User: Which surface of the target does this binder cover? The target is a molybdopterin-binding protein from Longimicrobium, and the binder is a 64-residue minibinder.
Target: MLRYLVCAAALVFAAHAPVHAQAADTAAMLELVPLSGAPIRIGAAEWARLPRDTVQAADAGGANHGPIRGAYAGVAVRALLTRMGVPAGPAVRGEVLRFYVVAEASDGYRVIFSVAELDPGISDSSVIVADARDGQPLSAQEGPLRLMSTRDKRPGRWVRNLTRLSVHRTP
Starting binder: MNDPPREFDSLEELLEYKRRYIEALLRAASSPDVSARQKRRYLRLHDARIAYYFERFLERERRR

A model of the two together, with the target as the first chain:
Amino acid sequence: MLRYLVCAAALVFAAHAPVHAQAADTAAMLELVPLSGAPIRIGAAEWARLPRDTVQAADAGGANHGPIRGAYAGVAVRALLTRMGVPAGPAVRGEVLRFYVVAEASDGYRVIFSVAELDPGISDSSVIVADARDGQPLSAQEGPLRLMSTRDKRPGRWVRNLTRLSVHRTP
Amino acid sequence: MNDPPREFDSLEELLEYKRRYIEALLRAASSPDVSARQKRRYLRLHDARIAYYFERFLERERRR
């Protein structure tokens, strides 16, 4: 009875939502969760306007995956960190060295990157959220968004169907 | 093949890019492993990208 009443109350509350809330929100291409504050939903229109980078991926494949090769293009993770208010360059010091990013796929698969390894002033690393491979949309097996890191020698952190990036701090 | 330029030089080039992109999209959307949610994400990405390039083309033409 209590669970039913809570569900009914939630439905009634949602039915009274403002017209603006009903009309405005399309599904996000990517959700960004900063260390503090509200989640940021990057819609497709904003995504299309973000600066793009290209990285060259080459992996011969292995026992558990086929080869991955191509020019991947998309948005630099550093730019997404900036959108989330994560310090950059010389400011990546002290407490900021305790920050890490969780990259999450639609199926719940998760990997991590330290903020330090994502900063070009500390690590010679190129990490993007790709939306294209060789000028075409990503295949269904990868896309629509895939995290790509050219410094990784194996593709385990190249998260397929990426839906969320969140910033955390070690205890 | 490289990612397209930030601006296309002609409407013909932009329309050709649109045609090729939608063909690739249809191949991805036809995969049996693609959920309805993923198909919608692909469609939104395509629509927004093409709209962005048309707006940039129109802005460039106005400056001429």
């Amino acid at each position: 009875m209590l669970r039913y009443l809570v569900c009914a109350a939630a439905l009634v509350f949602a039915a009274h939502a403002p017209v603006h809330a009903q009309a405005a929100d399309t599904a996000a291409m990517l959700e960004l969760v900063p260390l503090s504050g509200a989640p940021i939903r990057i819609g497709a229109a904003e995504w299309a306007r973000l600066p793009r980078d290209t990285v060259q991926a080459a992996d011969a494949g292995g026992a558990n995956h086929g080869p991955i090769r191509g020019a991947y293009a998309g948005v630099a993770v550093r730019a997404l960190l900036t959108r989330m208010g994560v310090p950059a360059g010389p400011a990546v010091r002290g407490e900021v060295l305790r920050f890490y990013v969780v990259a999450e796929a639609s199926d719940g698969y998760r990997v991590i990157f330290s903020v330090a390894e994502l900063d070009p002033g500390i690590s010679d690393s190129s990490v993007i959220v790709a939306d294209a491979r060789d000028g075409q949309p990503l295949s269904a097996q990868e896309g629509p968004l895939r995290l790509m890191s050219t410094r990784d020698k194996r593709p385990g952190r190249w998260v397929r169907n990426l839906t969320r990036l969140s910033v955390h701090r070690t205890p | 093949m490289n990612d397209p330029p930030r601006e296309f030089d002609s409407l013909e080039e932009l329309l050709e890019y649109k045609r090729r992109y939608i063909e690739a999209l249809l191949r991805a959307a036809s995969s049996p492993d693609v959920s309805a949610r993923q198909k919608r994400r692909y469609l939104r990405l395509h629509d927004a990208r093409i709209a962005y390039y048309f707006e940039r083309f129109l802005e460039r033409e106005r400056r001429r």

Reply: It covers a mostly loop-built surface. One part is the target's 135-145 loop, with P137, L138 and P144 offering greasy contacts and G143 an open backbone. Beside it lie M29, N161 and L162, then a charged edge with R49, R52 and D131. Binder helix 2 does most of the work: Y42 reaches the 135-145 loop, R41 the backbone of target M29 and L162, and R49 pairs with target D131. Helix 1 adds Y21 and A24 against target P137, while D3 in the N-terminal loop pairs with target R52. Everything here, shapes and outcomes alike, comes from computed structures judged at the binding interface, not from measurements.

User: Take D47→E first, in helix 2. What happens?

Reply: Predicted affinity increases, and this variant becomes the current lead. Neither the old side chain nor the new one holds a steady contact with the target. The substitution keeps the negative charge and adds a little length, but the contacts don't explain the gain.

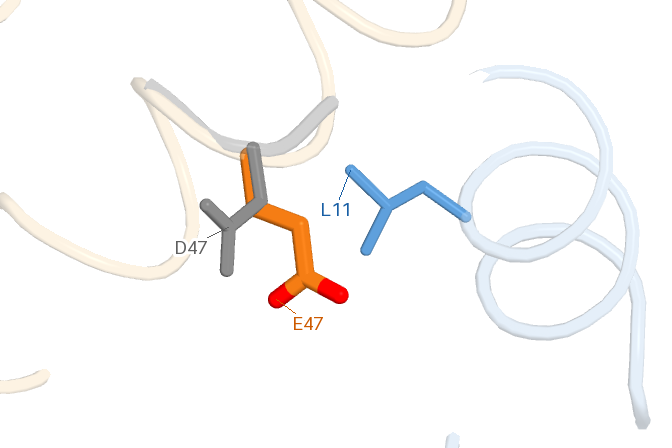
D47→E in helix 2, with the old side chain in gray, the new one in orange and target L11 in blue. These views use one predicted model apiece and draw its polar contacts as dashes; a bond that most other predictions lack is treated as absent in the text.

User: Now P32→G in the loop between the helices, together with A36→E at the start of helix 2?

Reply: This pair is predicted to destabilize the complex, so the current lead stays. Neither position touches the target before or after, yet the pose shifts, and binder Q38 and R41 both lose their contacts with target N161. Glycine is more flexible than proline, which may loosen the loop, but the pair doesn't show which substitution matters.

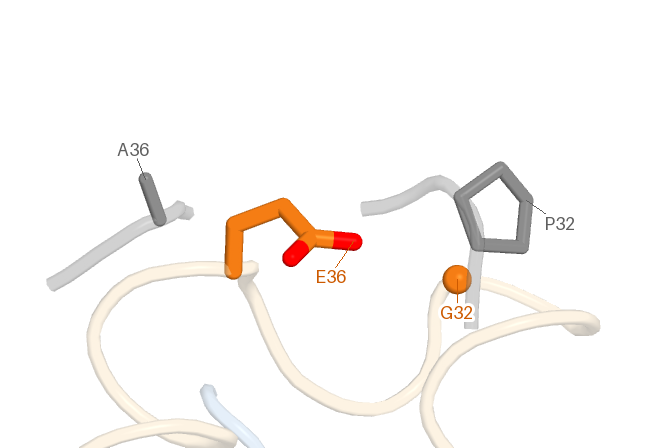
P32→G and A36→E, with no target residue close enough to be drawn.

User: What about Q38→W, in helix 2?

Reply: Predicted affinity decreases sharply, and the lead is unchanged. Q38 hydrogen-bonds through its side chain to the backbone of target G143 and to the side chain of N161. W38 keeps the G143 bond and spreads over A140, G143 and P144, but loses N161. Elsewhere, binder V34 loses target A140 and L45 loses D131. The likely problem is size: the bulky ring gains surface here while displacing its neighbors' contacts.

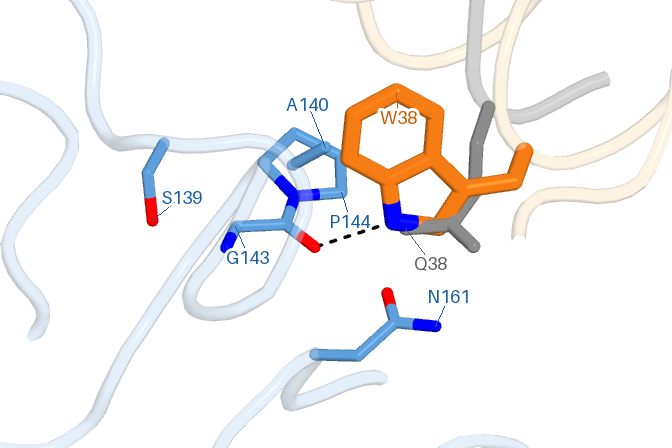
Q38→W beside target S139, A140, G143, P144 and N161.

User: And A24→I in helix 1 with R41→E in helix 2?

Reply: A large predicted loss of affinity, and the variant is dropped. The prediction no longer settles on a reliable placement, so there are no new contacts to read. In the lead, A24 rests on target P137, while R41 hydrogen-bonds to the backbone of M29 and L162 and lies against M29 and P144. Reversing the charge at 41 is a plausible cause, though A24→I could contribute too.

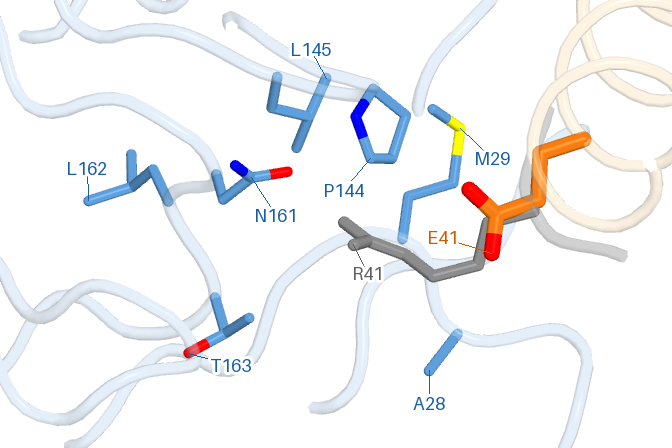
R41→E near target A28, M29, P144, L145, N161, L162 and T163.

User: Try L15→N in helix 1 and F54→P in helix 2.

Reply: This variant, too, is predicted to destabilize the complex badly, and the lead stands. Neither original residue has a steady target contact, and the new binding pose can't be trusted. The damage probably lies within the binder: proline disrupts helices, and asparagine is a poor stand-in for a greasy leucine. The two effects can't be separated.

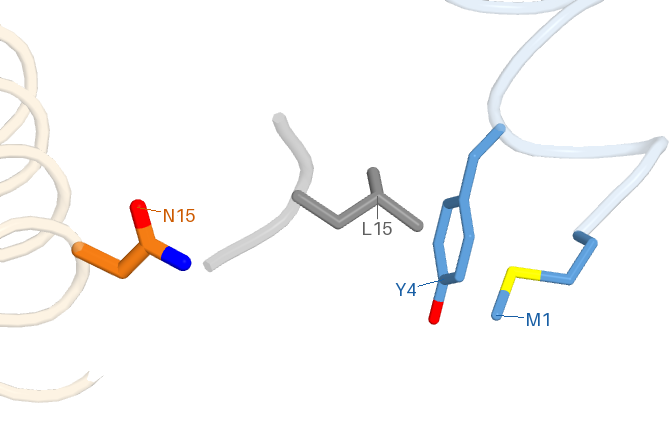
L15→N, with target M1 and Y4 the nearest residues drawn.

User: Next, P5→H in the N-terminal loop and A28→I in helix 1?

Reply: Together they are predicted to stabilize the complex, and this variant is the new current lead. P5 has no steady target contact; H5 hydrogen-bonds through its side chain to the backbone of L50 and rests against R52. A28 only grazes target A140, whereas I28 lies against P137. The pose shifts, bringing P4 onto R52 but costing D3 its backbone hydrogen bond there and its contacts with D53 and T54. A polar ring at 5 and a larger greasy side chain at 28 both seem to suit their surroundings, but their shares of the gain are unknown.

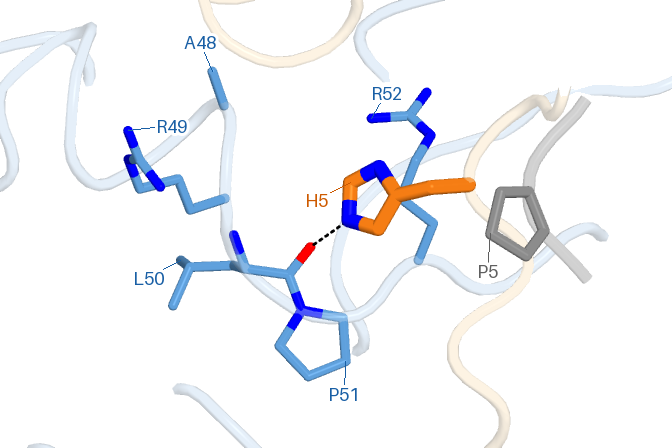
P5→H beside target A48, R49, L50, P51 and R52.

User: Does D33→T, in the loop between the helices, change anything?

Reply: Predicted affinity holds about level, so the substitution isn't carried forward. D33 has only a faint contact with target Q141, and T33 has none. P4 also loses its contact with R52. Little seems to depend on the charge at 33.

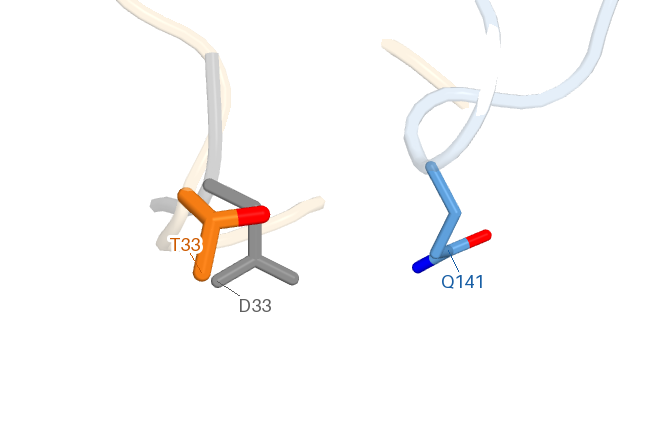
D33→T near target Q141.

User: How about Y42→I, in the middle of helix 2?

Reply: It is predicted to destabilize the complex severely, and the lead stays. Y42 lies against target P137, L138, G143 and P144, and its side chain hydrogen-bonds to the backbone of L138, S139 and G143. I42 keeps only P144, and the pose shifts. Isoleucine is greasy but has neither an aromatic ring nor a hydroxyl, which probably accounts for much of the loss.

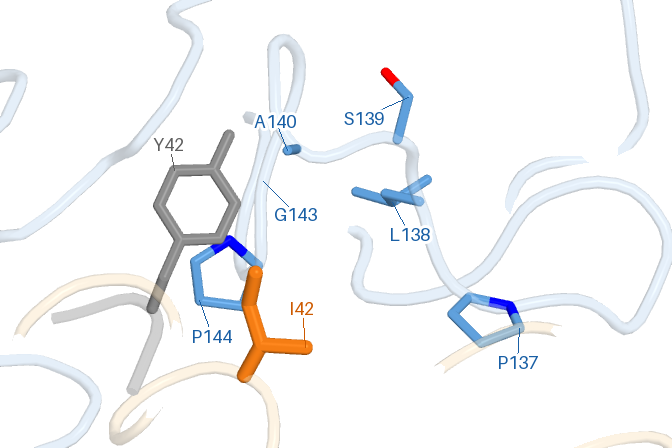
Y42→I against target P137, L138, S139, A140, G143 and P144.

User: And Y17→K, in helix 1?

Reply: Here again predicted affinity falls a long way, leaving the lead in place. Y17 itself only brushes target G135, and K17 doesn't reach the target steadily. The wider changes are more telling: the pose shifts, H5 loses its hydrogen bond to the L50 backbone, V34 loses A140, and Y42 loses its bond to the G143 backbone. Swapping an aromatic ring for a charged chain may upset how the binder sits, beyond the one faint contact.

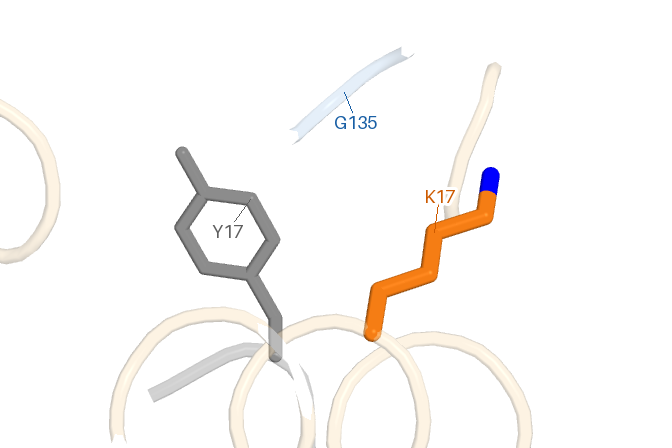
Y17→K near target G135.

User: Then Y53→G, late in helix 2?

Reply: Predicted affinity decreases, and the current lead remains. Y53 makes only a slight contact with target R52, and G53 makes none. As the pose shifts, H5 loses both L50 and R52. The variant gains a P4 backbone hydrogen bond and an E7 salt bridge, both with R52, and a Y17 contact with G135, but these don't make up for the loss. Glycine tends to loosen helices, a likely contributor.

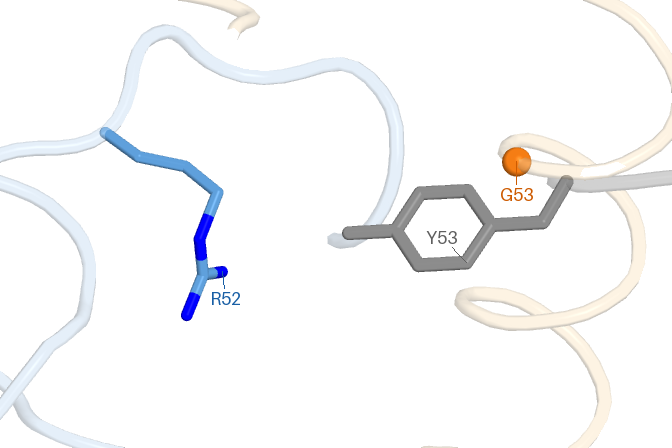
Y53→G near target R52.

User: What do P4→G in the N-terminal loop and S30→A at the end of helix 1 do?

Reply: Predicted affinity increases, and this variant takes over as the current lead. P4 lies against target R52, while G4 only grazes it; position 30 has no steady target contact either way. D3 regains a backbone-to-backbone hydrogen bond with R52. Glycine's flexibility may let the loop settle there, but S30→A isn't tested separately.

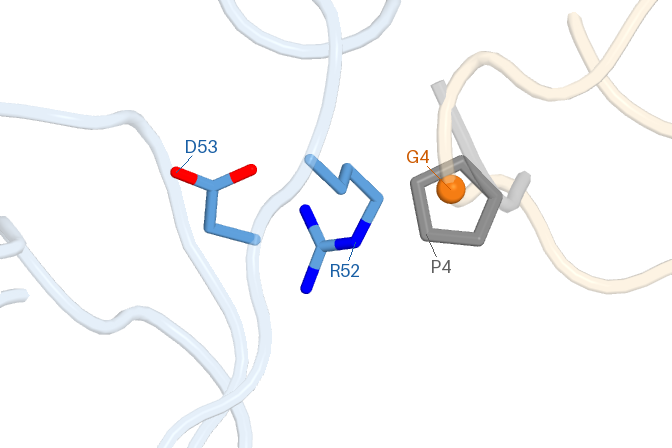
P4→G beside target R52 and D53.

User: R41 comes up again, this time as R41→Q alone?

Reply: The prediction is essentially unchanged, so R41 stays in the lead. Q41 still lies against target M29 and P144. Its side chain hydrogen-bonds to the backbone of A28 and M29, giving up L162. Nearby, Q38 gains hydrogen bonds to N161 and to the backbone of A140 and G143, while Y42 loses its bond to G143. A neutral polar side chain appears to serve here about as well as a positive one.

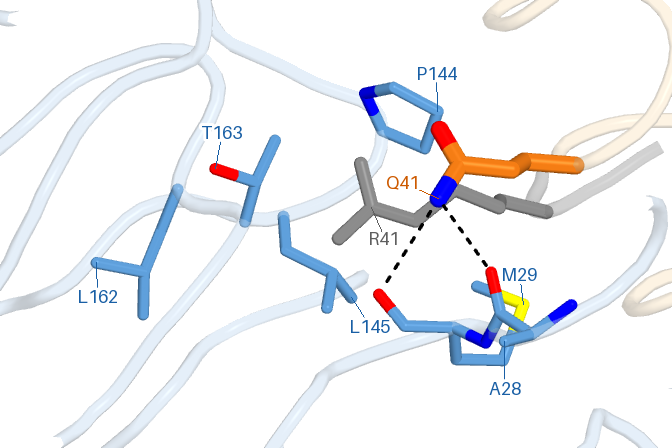
R41→Q beside target A28, M29, P144, L145, L162 and T163.

User: And A36→E by itself?

Reply: No real difference is predicted, and the lead keeps A36. Neither residue contacts the target steadily, which fits a neutral result. That shifts suspicion for the earlier paired loss toward P32→G, although the two tests start from different leads.

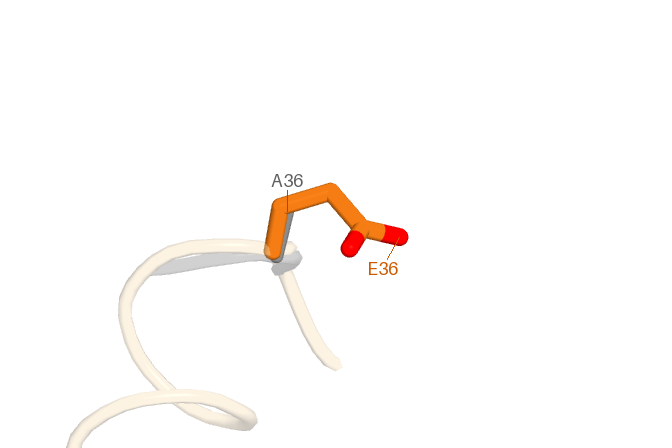
A36→E in helix 2, with no target residue close enough to be drawn.

User: Now H5→S with I28→F?

Reply: The pair is predicted to destabilize the complex strongly, and the lead stands. H5 hydrogen-bonds to the backbone of target R49 and L50 and rests on R49 and R52; S5 has no steady contact. F28 leaves P137 for S139 and A140, and Y42 loses L138 along with its bonds to the backbone of S139 and G143. New contacts, including an R44 salt bridge with target D25, don't compensate. Serine may be too small to reach, and phenylalanine may crowd Y42, but neither effect is isolated.

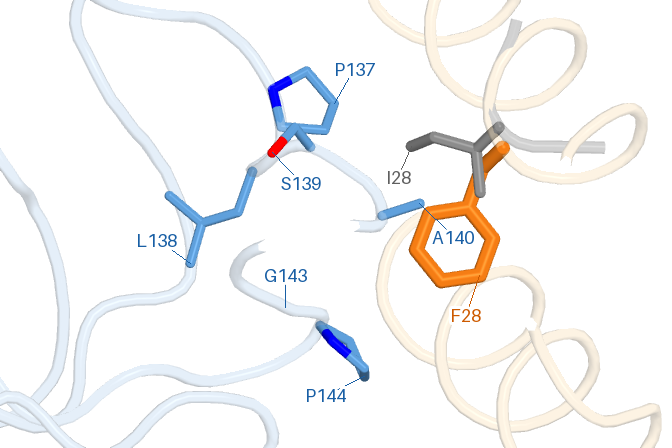
I28→F beside target P137, L138, S139, A140, G143 and P144.

User: What if R41→Q is joined by Y52→F, further along helix 2?

Reply: Predicted affinity stays about the same, so neither substitution is adopted. Q41 keeps M29 and P144 and bonds to the A28 backbone, while F52 still lies against target R49, as Y52 does. The ring seems to matter more at 52 than the hydroxyl.

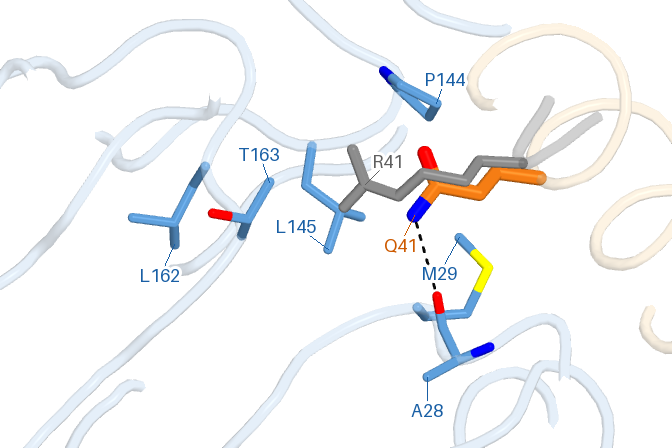
R41→Q, here combined with Y52→F, near target A28, M29, P144, L145, L162 and T163.

User: R44→A, also in helix 2?

Reply: This one is predicted to be neutral, and the lead keeps R44. The arginine only grazes target A23, A27 and A44, and A44 of the variant retains just a light touch on the target's own A44. With so little contact at stake, shortening the side chain costs little.

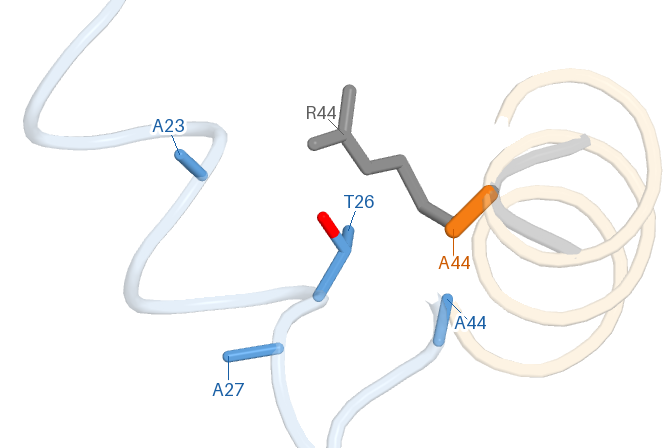
R44→A near target A23, T26, A27 and A44.

User: And Y17→T combined with Q38→W?

Reply: Predicted affinity decreases, and the lead is kept. T17 loses the faint touch on target G135. W38 covers A140, G143 and P144 and bonds to the G143 backbone, where Q38 in this lead rests only on P144. Yet I28 leaves P137 for A140, V34 loses A140, and Y42 loses L138. Tryptophan's bulk again seems to disturb its neighbors, though Y17→T may share the blame.

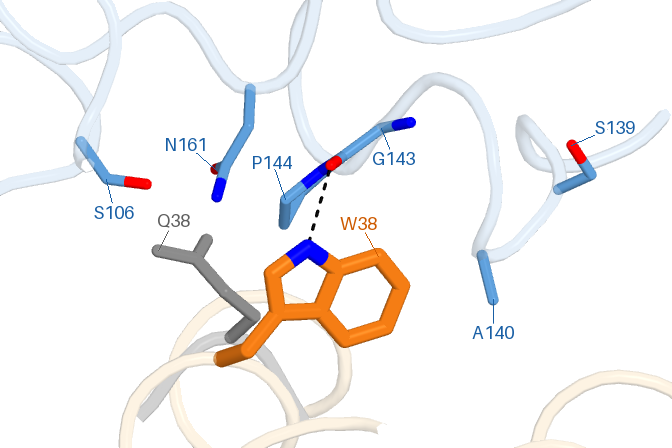
Q38→W beside target S106, S139, A140, G143, P144 and N161.

User: Which design is best overall, and what does this target want from a binder?

Reply: The best is the lead carrying D47→E, P5→H, A28→I, P4→G and S30→A, with a predicted affinity far above the start.
Final binder: MNDGHREFDSLEELLEYKRRYIEALLRIAASPDVSARQKRRYLRLHEARIAYYFERFLERERRR

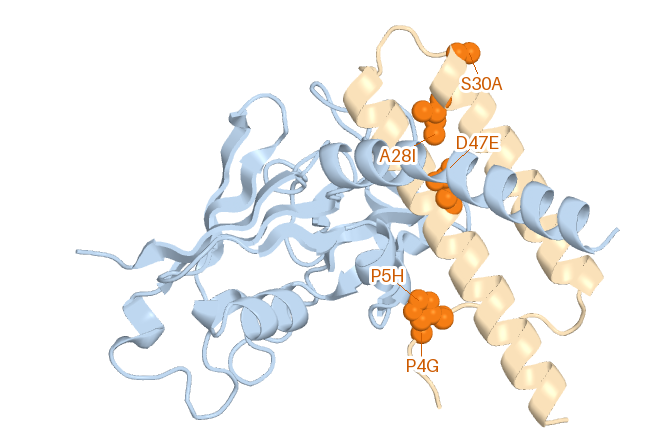
The whole final complex, with the target in pale blue, the binder in pale orange and the changed side chains as orange spheres.

The predictions favor a tyrosine at 42, whose ring and hydroxyl both meet the target's 135-145 loop; isoleucine is a poor substitute. Next to it, 38 suits a medium-sized polar side chain such as glutamine, and tryptophan is best avoided. Position 41 accepts arginine or glutamine against M29 and P144, while glutamate is a risk, seen only alongside A24→I.

On helix 1, isoleucine at 28 fits against P137, and phenylalanine looks doubtful; both were tested only with changes at 5. There, histidine reaches the backbone near R49 and L50, which serine doesn't. Glycine at 4 goes with a restored D3 backbone bond to R52, though its own benefit is unproven. R49 of the binder faces target D131, a sensible charge pairing to keep, though no substitution tests it.

Contact alone is an incomplete guide. Y17 and Y53 barely meet the target, yet lysine at 17 and glycine at 53 are both predicted to hurt. Proline within helix 2 is also best avoided, with the caution that F54→P came with L15→N. Positions 33, 36 and 44 look more forgiving, at least to the single changes tried.